# Refining a nanobody against a Bacillota ferredoxin

The target was a Bacillota protein annotated as a ferredoxin, possibly just one domain of it. The site was a mostly helical surface bordered by loops, and the binder was a 123-residue nanobody. All structures and outcomes here were computed, and none was measured.

Target sequence: MKMNRNEMEALYAFGCPNLKATVERLRMVAALAPDPAAKKLFYMLSVKLSAEGVERWYRCFYRKLRVLKDRREGCYDETDED

Starting nanobody: QVQLQESGGGLVQPGGSLRLSCAASGDFGRGISVGWYRQAPGHQRELVAVKFLFLSAYYTESVKGRFTISRDNARKMVYLQMNSLKPEDTAVYYCNALRFPDDRTSSGLEKYWGQGTQVTVSS

Residues are numbered sequentially along each chain, without antibody numbering conventions. At the outset, the nanobody's CDR2 loop lay across the target's Ala13, Phe14, Pro34 and Phe42, while CDR3 reached Glu24, Arg25 and Met28. Every replacement was made in the nanobody, and each design was compared with the current lead, initially the starting sequence.

## 1. Position 104

The first design changed arginine 104 to lysine in CDR3. The arginine had only grazed the target's Cys16 and Pro17. Predicted binding was about the same, and the starting sequence remained the current lead. Lysine packed against Pro17, while the nanobody's Phe52 lost touch with the target's Phe14. Exchanging two long, positive side chains apparently mattered little.

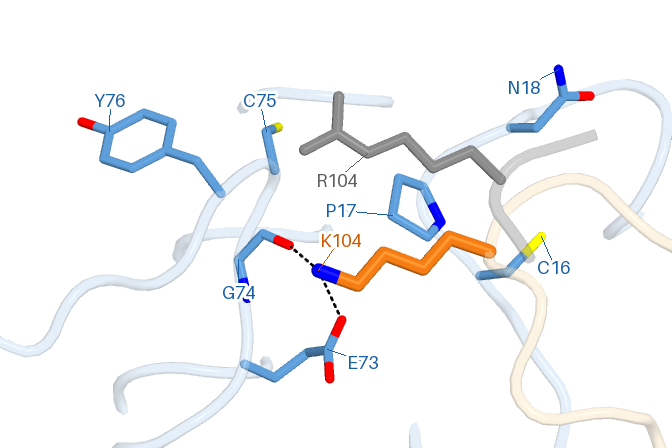
Arginine 104 to lysine near Cys16 and Pro17, with the old side chain gray, the new one orange and target residues blue. Here and below, any dashes link polar atoms that lie close in one sampled model; the text counts only contacts that most of the models share.

## 2. Positions 29, 32 and 58

This design combined glycine 29 to serine and isoleucine 32 to leucine in CDR1 with tyrosine 58 to asparagine in CDR2. Gly29 had no stable contact, Ile32 touched the target's Phe14, and Tyr58 covered Pro34 and Asp35. The combination underperformed in silico. No reliable binding arrangement emerged, so contacts could not identify the cause.

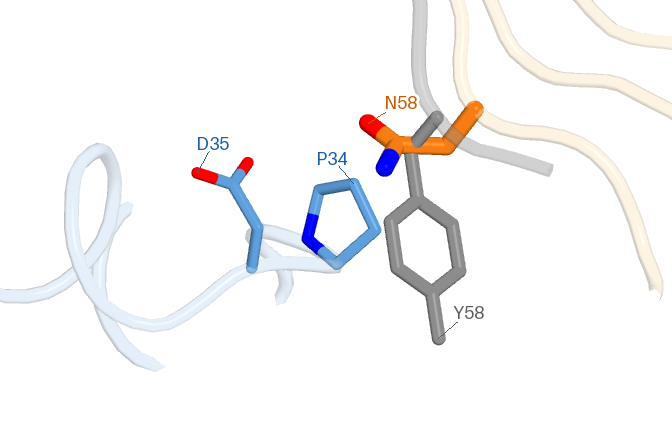
Tyrosine 58 to asparagine beside the target's Pro34 and Asp35.

## 3. Position 98

Next came leucine 98 to lysine, at a CDR3 position that brushed the target's Leu32. The design was predicted to bind better and became the current lead. Lysine packed against Leu32, plausibly using the hydrocarbon stretch of its long side chain. The nanobody's Phe52 gained Pro34 but lost Phe14, and two other contacts disappeared, so the packing only partly explained the gain.

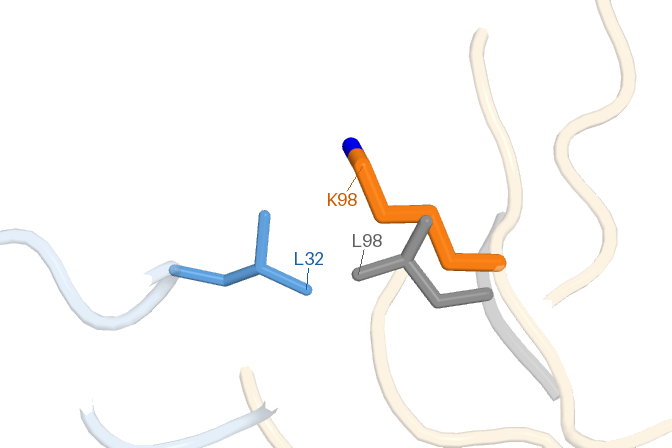
Leucine 98 to lysine next to the target's Leu32.

## 4. Positions 33 and 52

Two replacements followed, serine 33 to isoleucine in CDR1 and phenylalanine 52 to isoleucine in CDR2. Ser33 had no consistent partner, whereas Phe52 lay against the target's Val29, Leu32, Ala33 and Pro34. The pair outperformed the current lead in silico, and both were carried forward.

The nanobody shifted, setting Ile33 against the target's Phe14 and Val29, and Ile52 against Phe14, Ala33 and Phe42. Its Arg30 also reached the target's Tyr12. Two branched, nonpolar side chains probably suited this hydrophobic patch, although their contributions could not be separated.

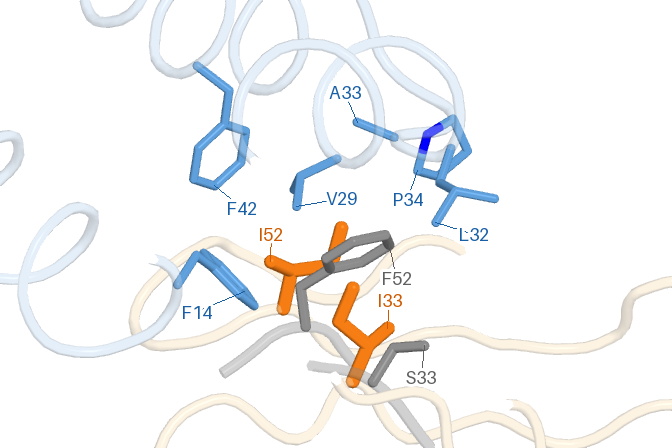
Serine 33 to isoleucine and phenylalanine 52 to isoleucine among the target's Phe14, Val29, Ala33 and Phe42.

## 5. Positions 31, 50 and 58

Here the replacements were glycine 31 to methionine, valine 50 to arginine and tyrosine 58 to serine. Gly31 skimmed the target's Ala13 and Phe14, and the other two rested on Pro34. Predicted binding was worse. The nanobody moved, leaving Met31 without a partner, Arg50 grazing the target's Leu32 and Ser58 hardly reaching Pro34. Losing the nonpolar cover over that proline was one plausible cost.

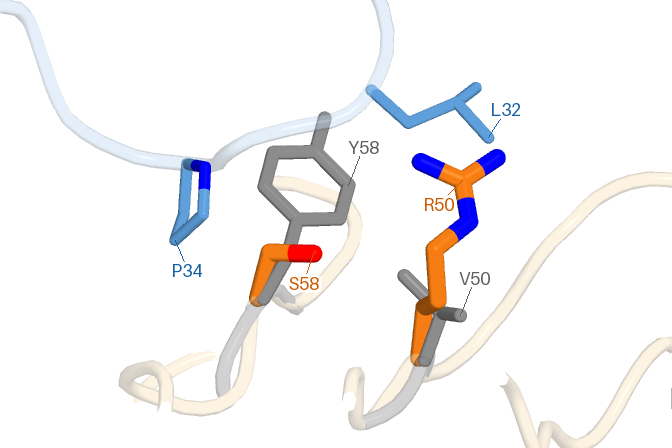
Valine 50 to arginine and tyrosine 58 to serine near the target's Leu32 and Pro34, with the old binder superimposed on the new pose.

## 6. Position 52

A single replacement, isoleucine 52 to asparagine, altered the side chain touching the target's Phe14, Ala33 and Phe42. It underperformed in silico. Asparagine kept only a faint contact with Phe42, and the nanobody's neighboring Leu53 left Ala13 and Phe14. An amide, which needs hydrogen-bonding partners, was probably ill suited to these nonpolar surroundings.

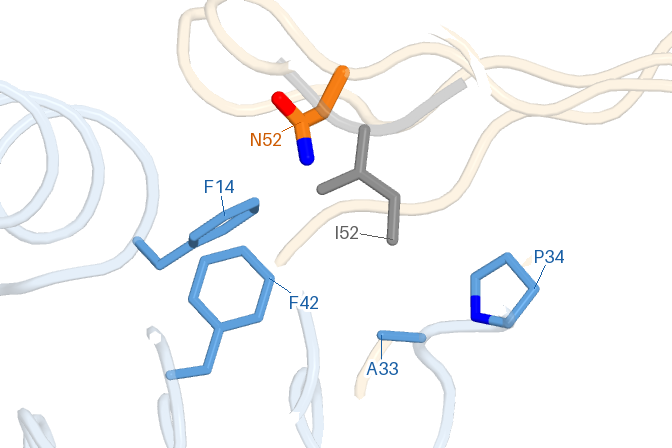
Isoleucine 52 to asparagine near the target's Phe14, Ala33 and Phe42.

## 7. Positions 31 and 53

This design paired glycine 31 to proline with leucine 53 to isoleucine. Gly31 lightly touched the target's Ala13 and Phe14, while Leu53 packed on both and on Phe42. The result was predicted to bind worse. Pro31 made no lasting contact, and Ile53 retained only Ala13. Either isoleucine's branching nearer the backbone or proline's rigidity could have spoiled the fit.

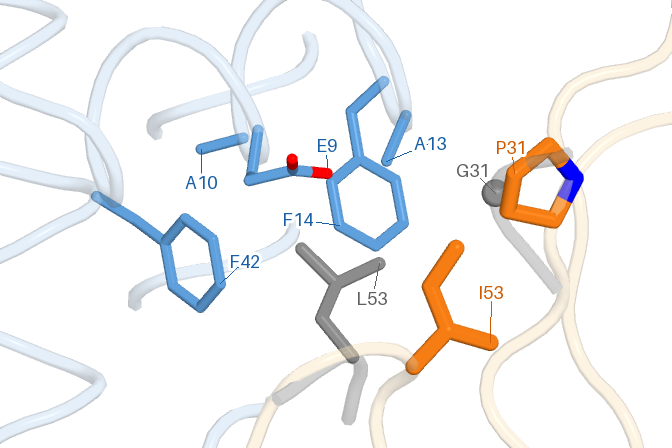
Glycine 31 to proline and leucine 53 to isoleucine near the target's Ala13, Phe14 and Phe42.

## 8. Position 106

In CDR3, serine 106 to proline replaced a residue whose backbone hydrogen-bonded to the target's Arg25. The design performed about as well as the current lead in silico and was not adopted. Proline packed on Ala21 instead, suggesting that the bond was dispensable or that the new packing offset its loss.

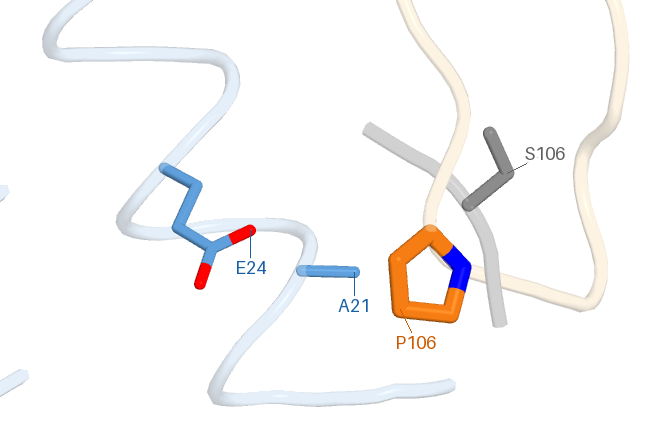
Serine 106 to proline near the target's Ala21 and Glu24.

## 9. Positions 52 and 54

Isoleucine 52 to valine was tested with phenylalanine 54 to tryptophan. Ile52 contacted the target's Phe14, Ala33 and Phe42, and Phe54 contacted Asn6, Glu9 and Leu41. Together they underperformed in silico. The shorter valine lost Ala33, and the bulkier tryptophan lost Leu41. Both remained hydrophobic, which hinted that shape mattered too.

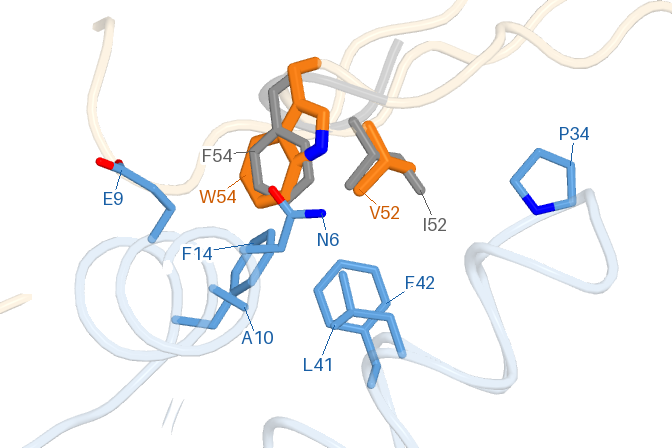
Isoleucine 52 to valine and phenylalanine 54 to tryptophan beside the target's Asn6, Glu9, Phe14, Leu41 and Phe42.

## 10. Positions 98 and 104

The next replacements were lysine 98 to asparagine and arginine 104 to methionine. Lys98 touched the target's Leu32, while Arg104 packed on Pro17, close to the like charges of Arg59 and Arg63. Predicted binding hardly changed, and the current lead stood. Both new residues preserved the packing. Unless opposing effects canceled, positive charge was neither essential at 98 nor very costly at 104.

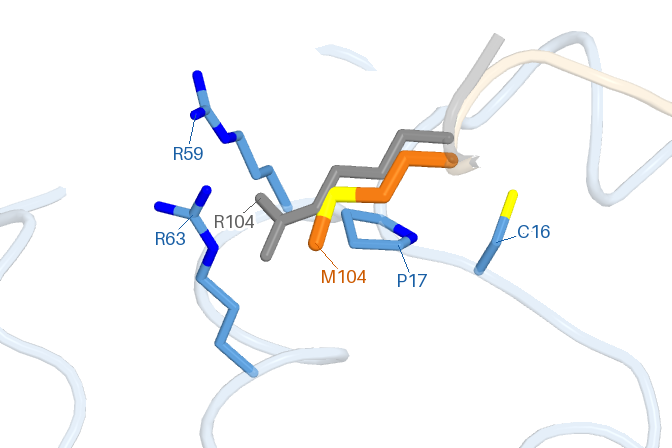
Arginine 104 to methionine near the target's Pro17, Arg59 and Arg63.

## 11. Position 106

With serine 106 to tyrosine, a large ring went into the position whose backbone bonded to the target's Arg25. The design was level with the current lead in silico and was set aside. Tyrosine merely brushed Ala21 and Arg25. Like the proline result, this suggested a tolerant position.

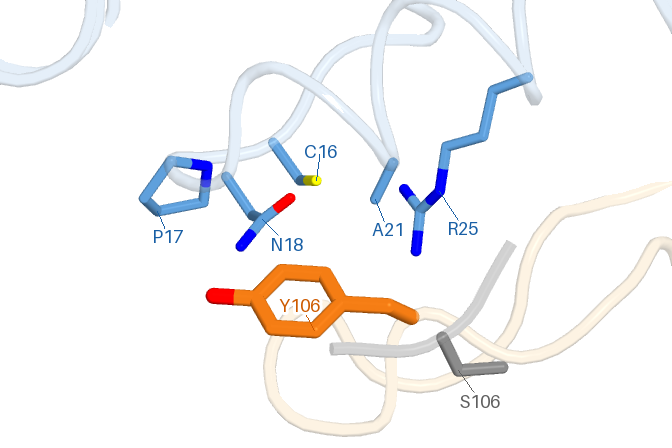
Serine 106 to tyrosine near the target's Ala21 and Arg25.

## 12. Positions 100, 104 and 107

This design made three CDR3 replacements: phenylalanine 100 to glutamine, arginine 104 to tyrosine and serine 107 to glycine. Phe100 packed on the target's Phe14, Arg25, Met28 and Val29, Arg104 on Pro17, and Ser107 on Ala21 and Glu24, with a hydrogen bond to the latter.

It was predicted to bind worse. Gln100 hydrogen-bonded to the backbone of Ala13, Tyr104 packed on Cys16 and Pro17 and bonded to Asn18, and Gly107 bonded to Arg25. These additions perhaps could not make up for the phenyl ring's broad packing, though no replacement was isolated.

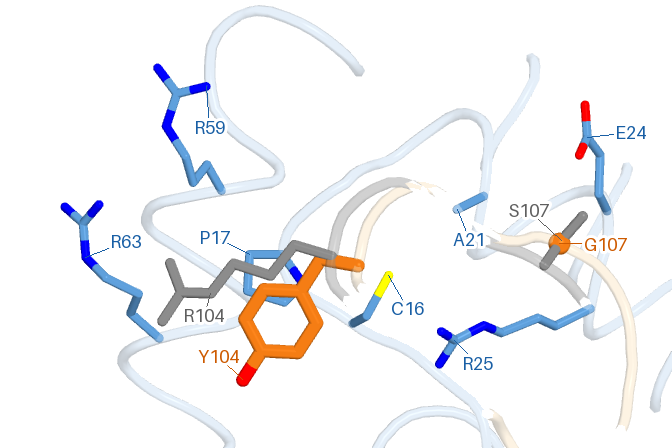
Arginine 104 to tyrosine and serine 107 to glycine near the target's Cys16, Pro17, Glu24 and Arg25.

## 13. Positions 52 and 101

Isoleucine 52 to threonine accompanied proline 101 to isoleucine. Ile52 lay against the target's Phe14, Ala33 and Phe42, and the Pro101 backbone accepted a hydrogen bond from Arg25. The design underperformed by a wide margin in silico. Neither new residue held a stable contact. Threonine's polarity was a likely contributor, given the asparagine result, but Ile101 may have shared responsibility.

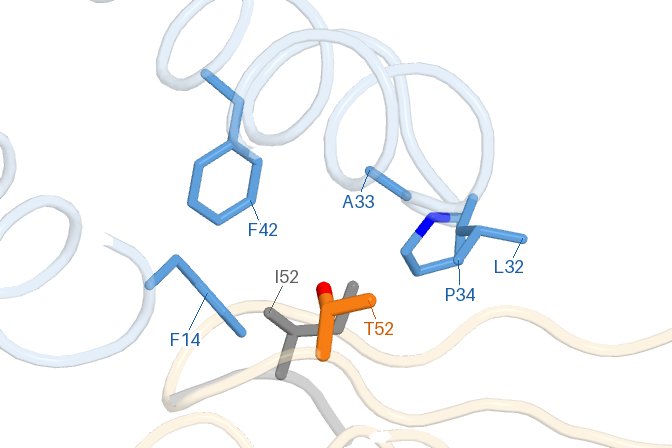
Isoleucine 52 to threonine near the target's Phe14, Ala33 and Phe42.

## 14. Positions 101 and 107

Proline 101 to alanine and serine 107 to histidine altered residues that hydrogen-bonded to the target's Arg25 and Glu24, respectively. Predicted binding stayed about the same, so neither was kept. Both positions lost their contacts, but the backbone of the nanobody's Thr105 now bonded to Arg25. The loop seemed able to engage that arginine in several ways.

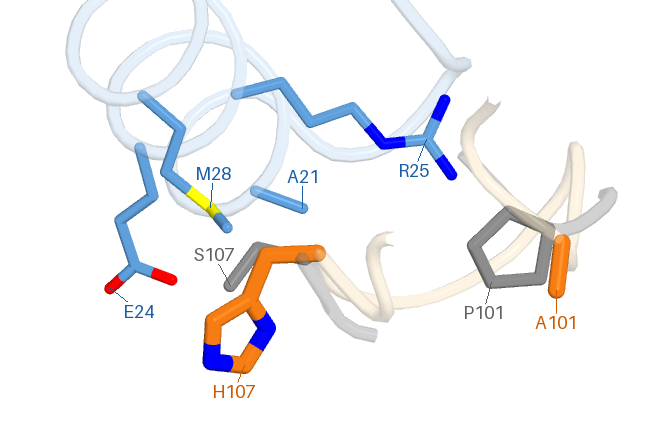
Proline 101 to alanine and serine 107 to histidine near the target's Glu24 and Arg25.

## 15. Positions 30, 31 and 54

This design combined arginine 30 to aspartate, glycine 31 to arginine and phenylalanine 54 to tyrosine. Arg30 hydrogen-bonded to the backbone of the target's Tyr12 and Ala13 and packed on Tyr12 and the like-charged Arg66. Gly31 grazed Ala13 and Phe14, and Phe54 touched Asn6, Glu9 and Leu41.

The combination was predicted to bind worse. Asp30 sat near the target's Glu73, while Arg31 packed on Tyr12 and Ala13 but approached Arg66, so both faced like charges. Tyr54 kept only Glu9. Repulsion and lost packing may both have contributed.

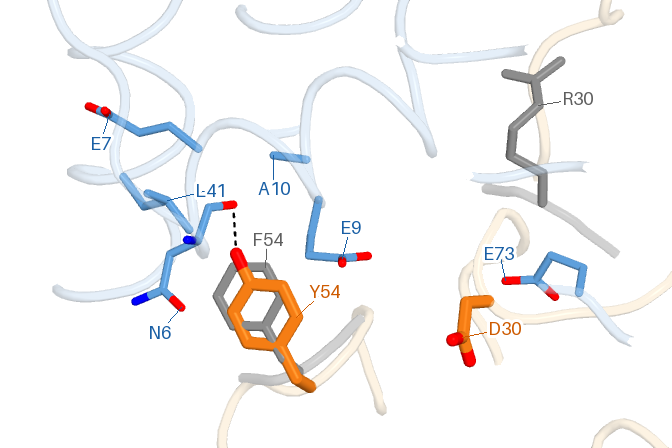
Arginine 30 to aspartate and phenylalanine 54 to tyrosine near the target's Glu9, Leu41 and Glu73, with the old binder superimposed on the new pose.

## 16. Positions 30 and 100

Arginine 30 to lysine was joined by phenylalanine 100 to asparagine. Arg30 bonded to the backbone of the target's Tyr12 and Ala13, and Phe100 spanned Phe14, Arg25, Met28 and Val29. Predicted binding was far worse. Lys30 stayed on Tyr12 and near Arg66 but lacked the hydrogen bonds, and Asn100 lost Met28 and Val29. Two anchoring points had probably been weakened at once.

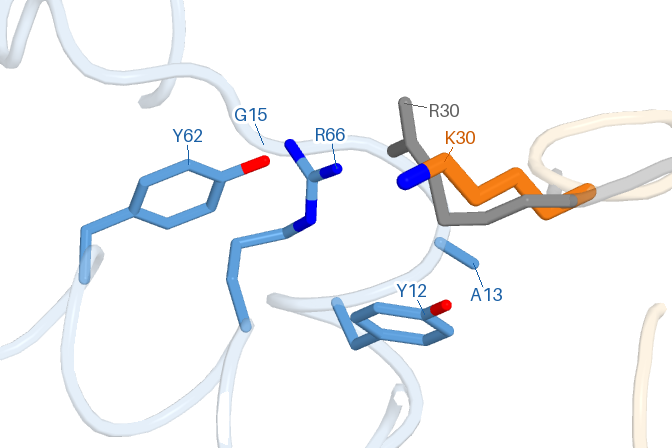
Arginine 30 to lysine near the target's Tyr12, Ala13 and Arg66.

## 17. Position 55

In CDR2, leucine 55 to tyrosine enlarged a side chain resting on the target's Ala38 and Phe42. This design underperformed in silico. Tyrosine kept both contacts and added Leu41, so the contacts did not explain the decline. Its rigid ring or polar hydroxyl may have fitted less comfortably.

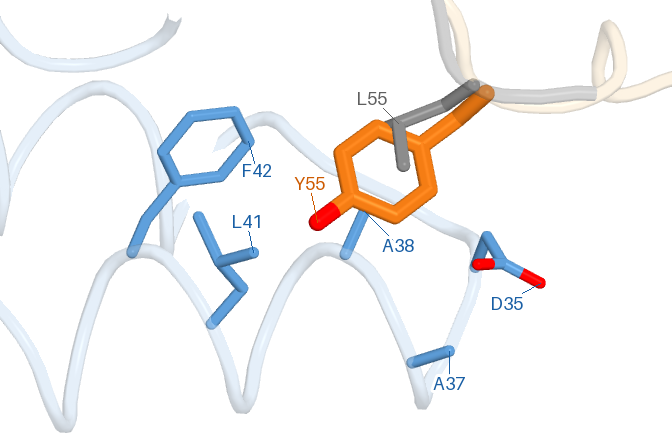
Leucine 55 to tyrosine beside the target's Ala38, Leu41 and Phe42.

## 18. Position 100

Phenylalanine 100 to methionine, made alone, replaced the ring lying on the target's Phe14, Arg25, Met28 and Val29. The design was predicted to bind worse. Methionine held Arg25 and Met28 but lost Phe14 and Val29. A flexible hydrophobic chain apparently could not cover the surface that a flat ring did, in keeping with the glutamine and asparagine designs.

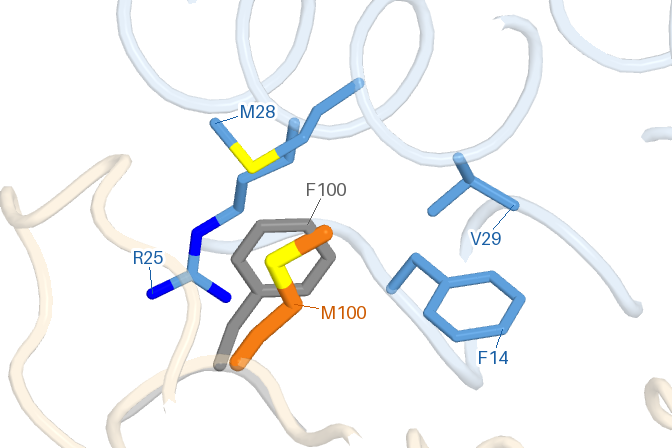
Phenylalanine 100 to methionine among the target's Phe14, Arg25, Met28 and Val29.

## 19. Positions 32, 101 and 104

Here isoleucine 32 to asparagine was combined with proline 101 to serine and arginine 104 to proline. The nanobody's Ile32 had no regular contact, its Pro101 bonded to the target's Arg25, and its Arg104 lay on Pro17 near Arg59 and Arg63. The design outperformed the current lead in silico and replaced it.

Asn32 made no contact, and Ser101 preserved the backbone bond. Pro104 packed on Pro17 and formed a backbone-to-backbone hydrogen bond with Asn18. Elsewhere, the nanobody's Arg30 moved away from Arg66 and formed salt bridges with Glu9 and Glu73. Better charge pairing and a reshaped CDR3 may both have helped, but no single replacement could be credited.

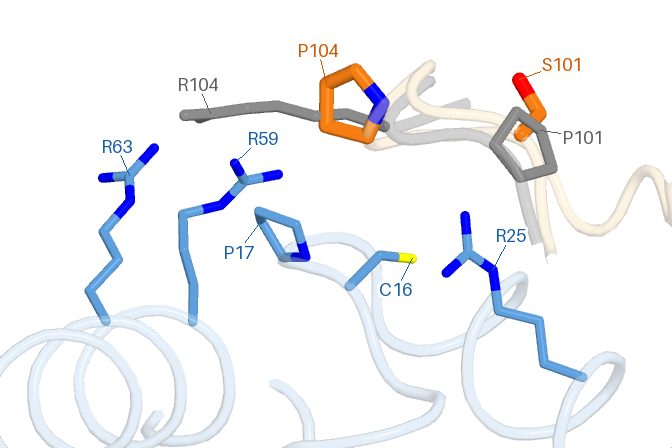
Proline 101 to serine and arginine 104 to proline near the target's Pro17, Arg25, Arg59 and Arg63.

## The final design and the target's preferences

Design 19 was the best overall, carrying Asn32, Ile33, Ile52, Lys98, Ser101 and Pro104. It was predicted to bind far better than the starting nanobody, with moderate confidence in the modelled interface.

Final nanobody: QVQLQESGGGLVQPGGSLRLSCAASGDFGRGNIVGWYRQAPGHQRELVAVKILFLSAYYTESVKGRFTISRDNARKMVYLQMNSLKPEDTAVYYCNAKRFSDDPTSSGLEKYWGQGTQVTVSS

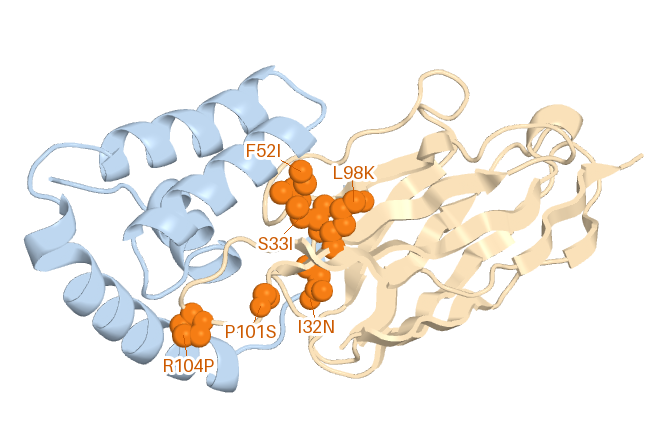
The final complex, with the target pale blue, the nanobody pale orange and side chains differing from the start as orange spheres.

The predictions favored closely fitted nonpolar side chains around the target's Phe14, Val29 and Phe42. Single replacements supported isoleucine at nanobody position 52, leucine at 55 and phenylalanine at 100, and preferred lysine to leucine at 98. Combined replacements gave weaker support to Ile33, Leu53 and Phe54, and to Val50 and Tyr58 over the target's Pro34.

Around this core, the models favored the nanobody's Arg30 near the target's Glu9 and Glu73, and CDR3 backbone bonds to Asn18 and Arg25. Positions 101, 104, 106 and 107 tolerated varied side chains. The predictions argued against polar residues at 52 or 100, tyrosine at 55 and, less certainly, a negative charge at 30 or any of the tested replacements for Gly31.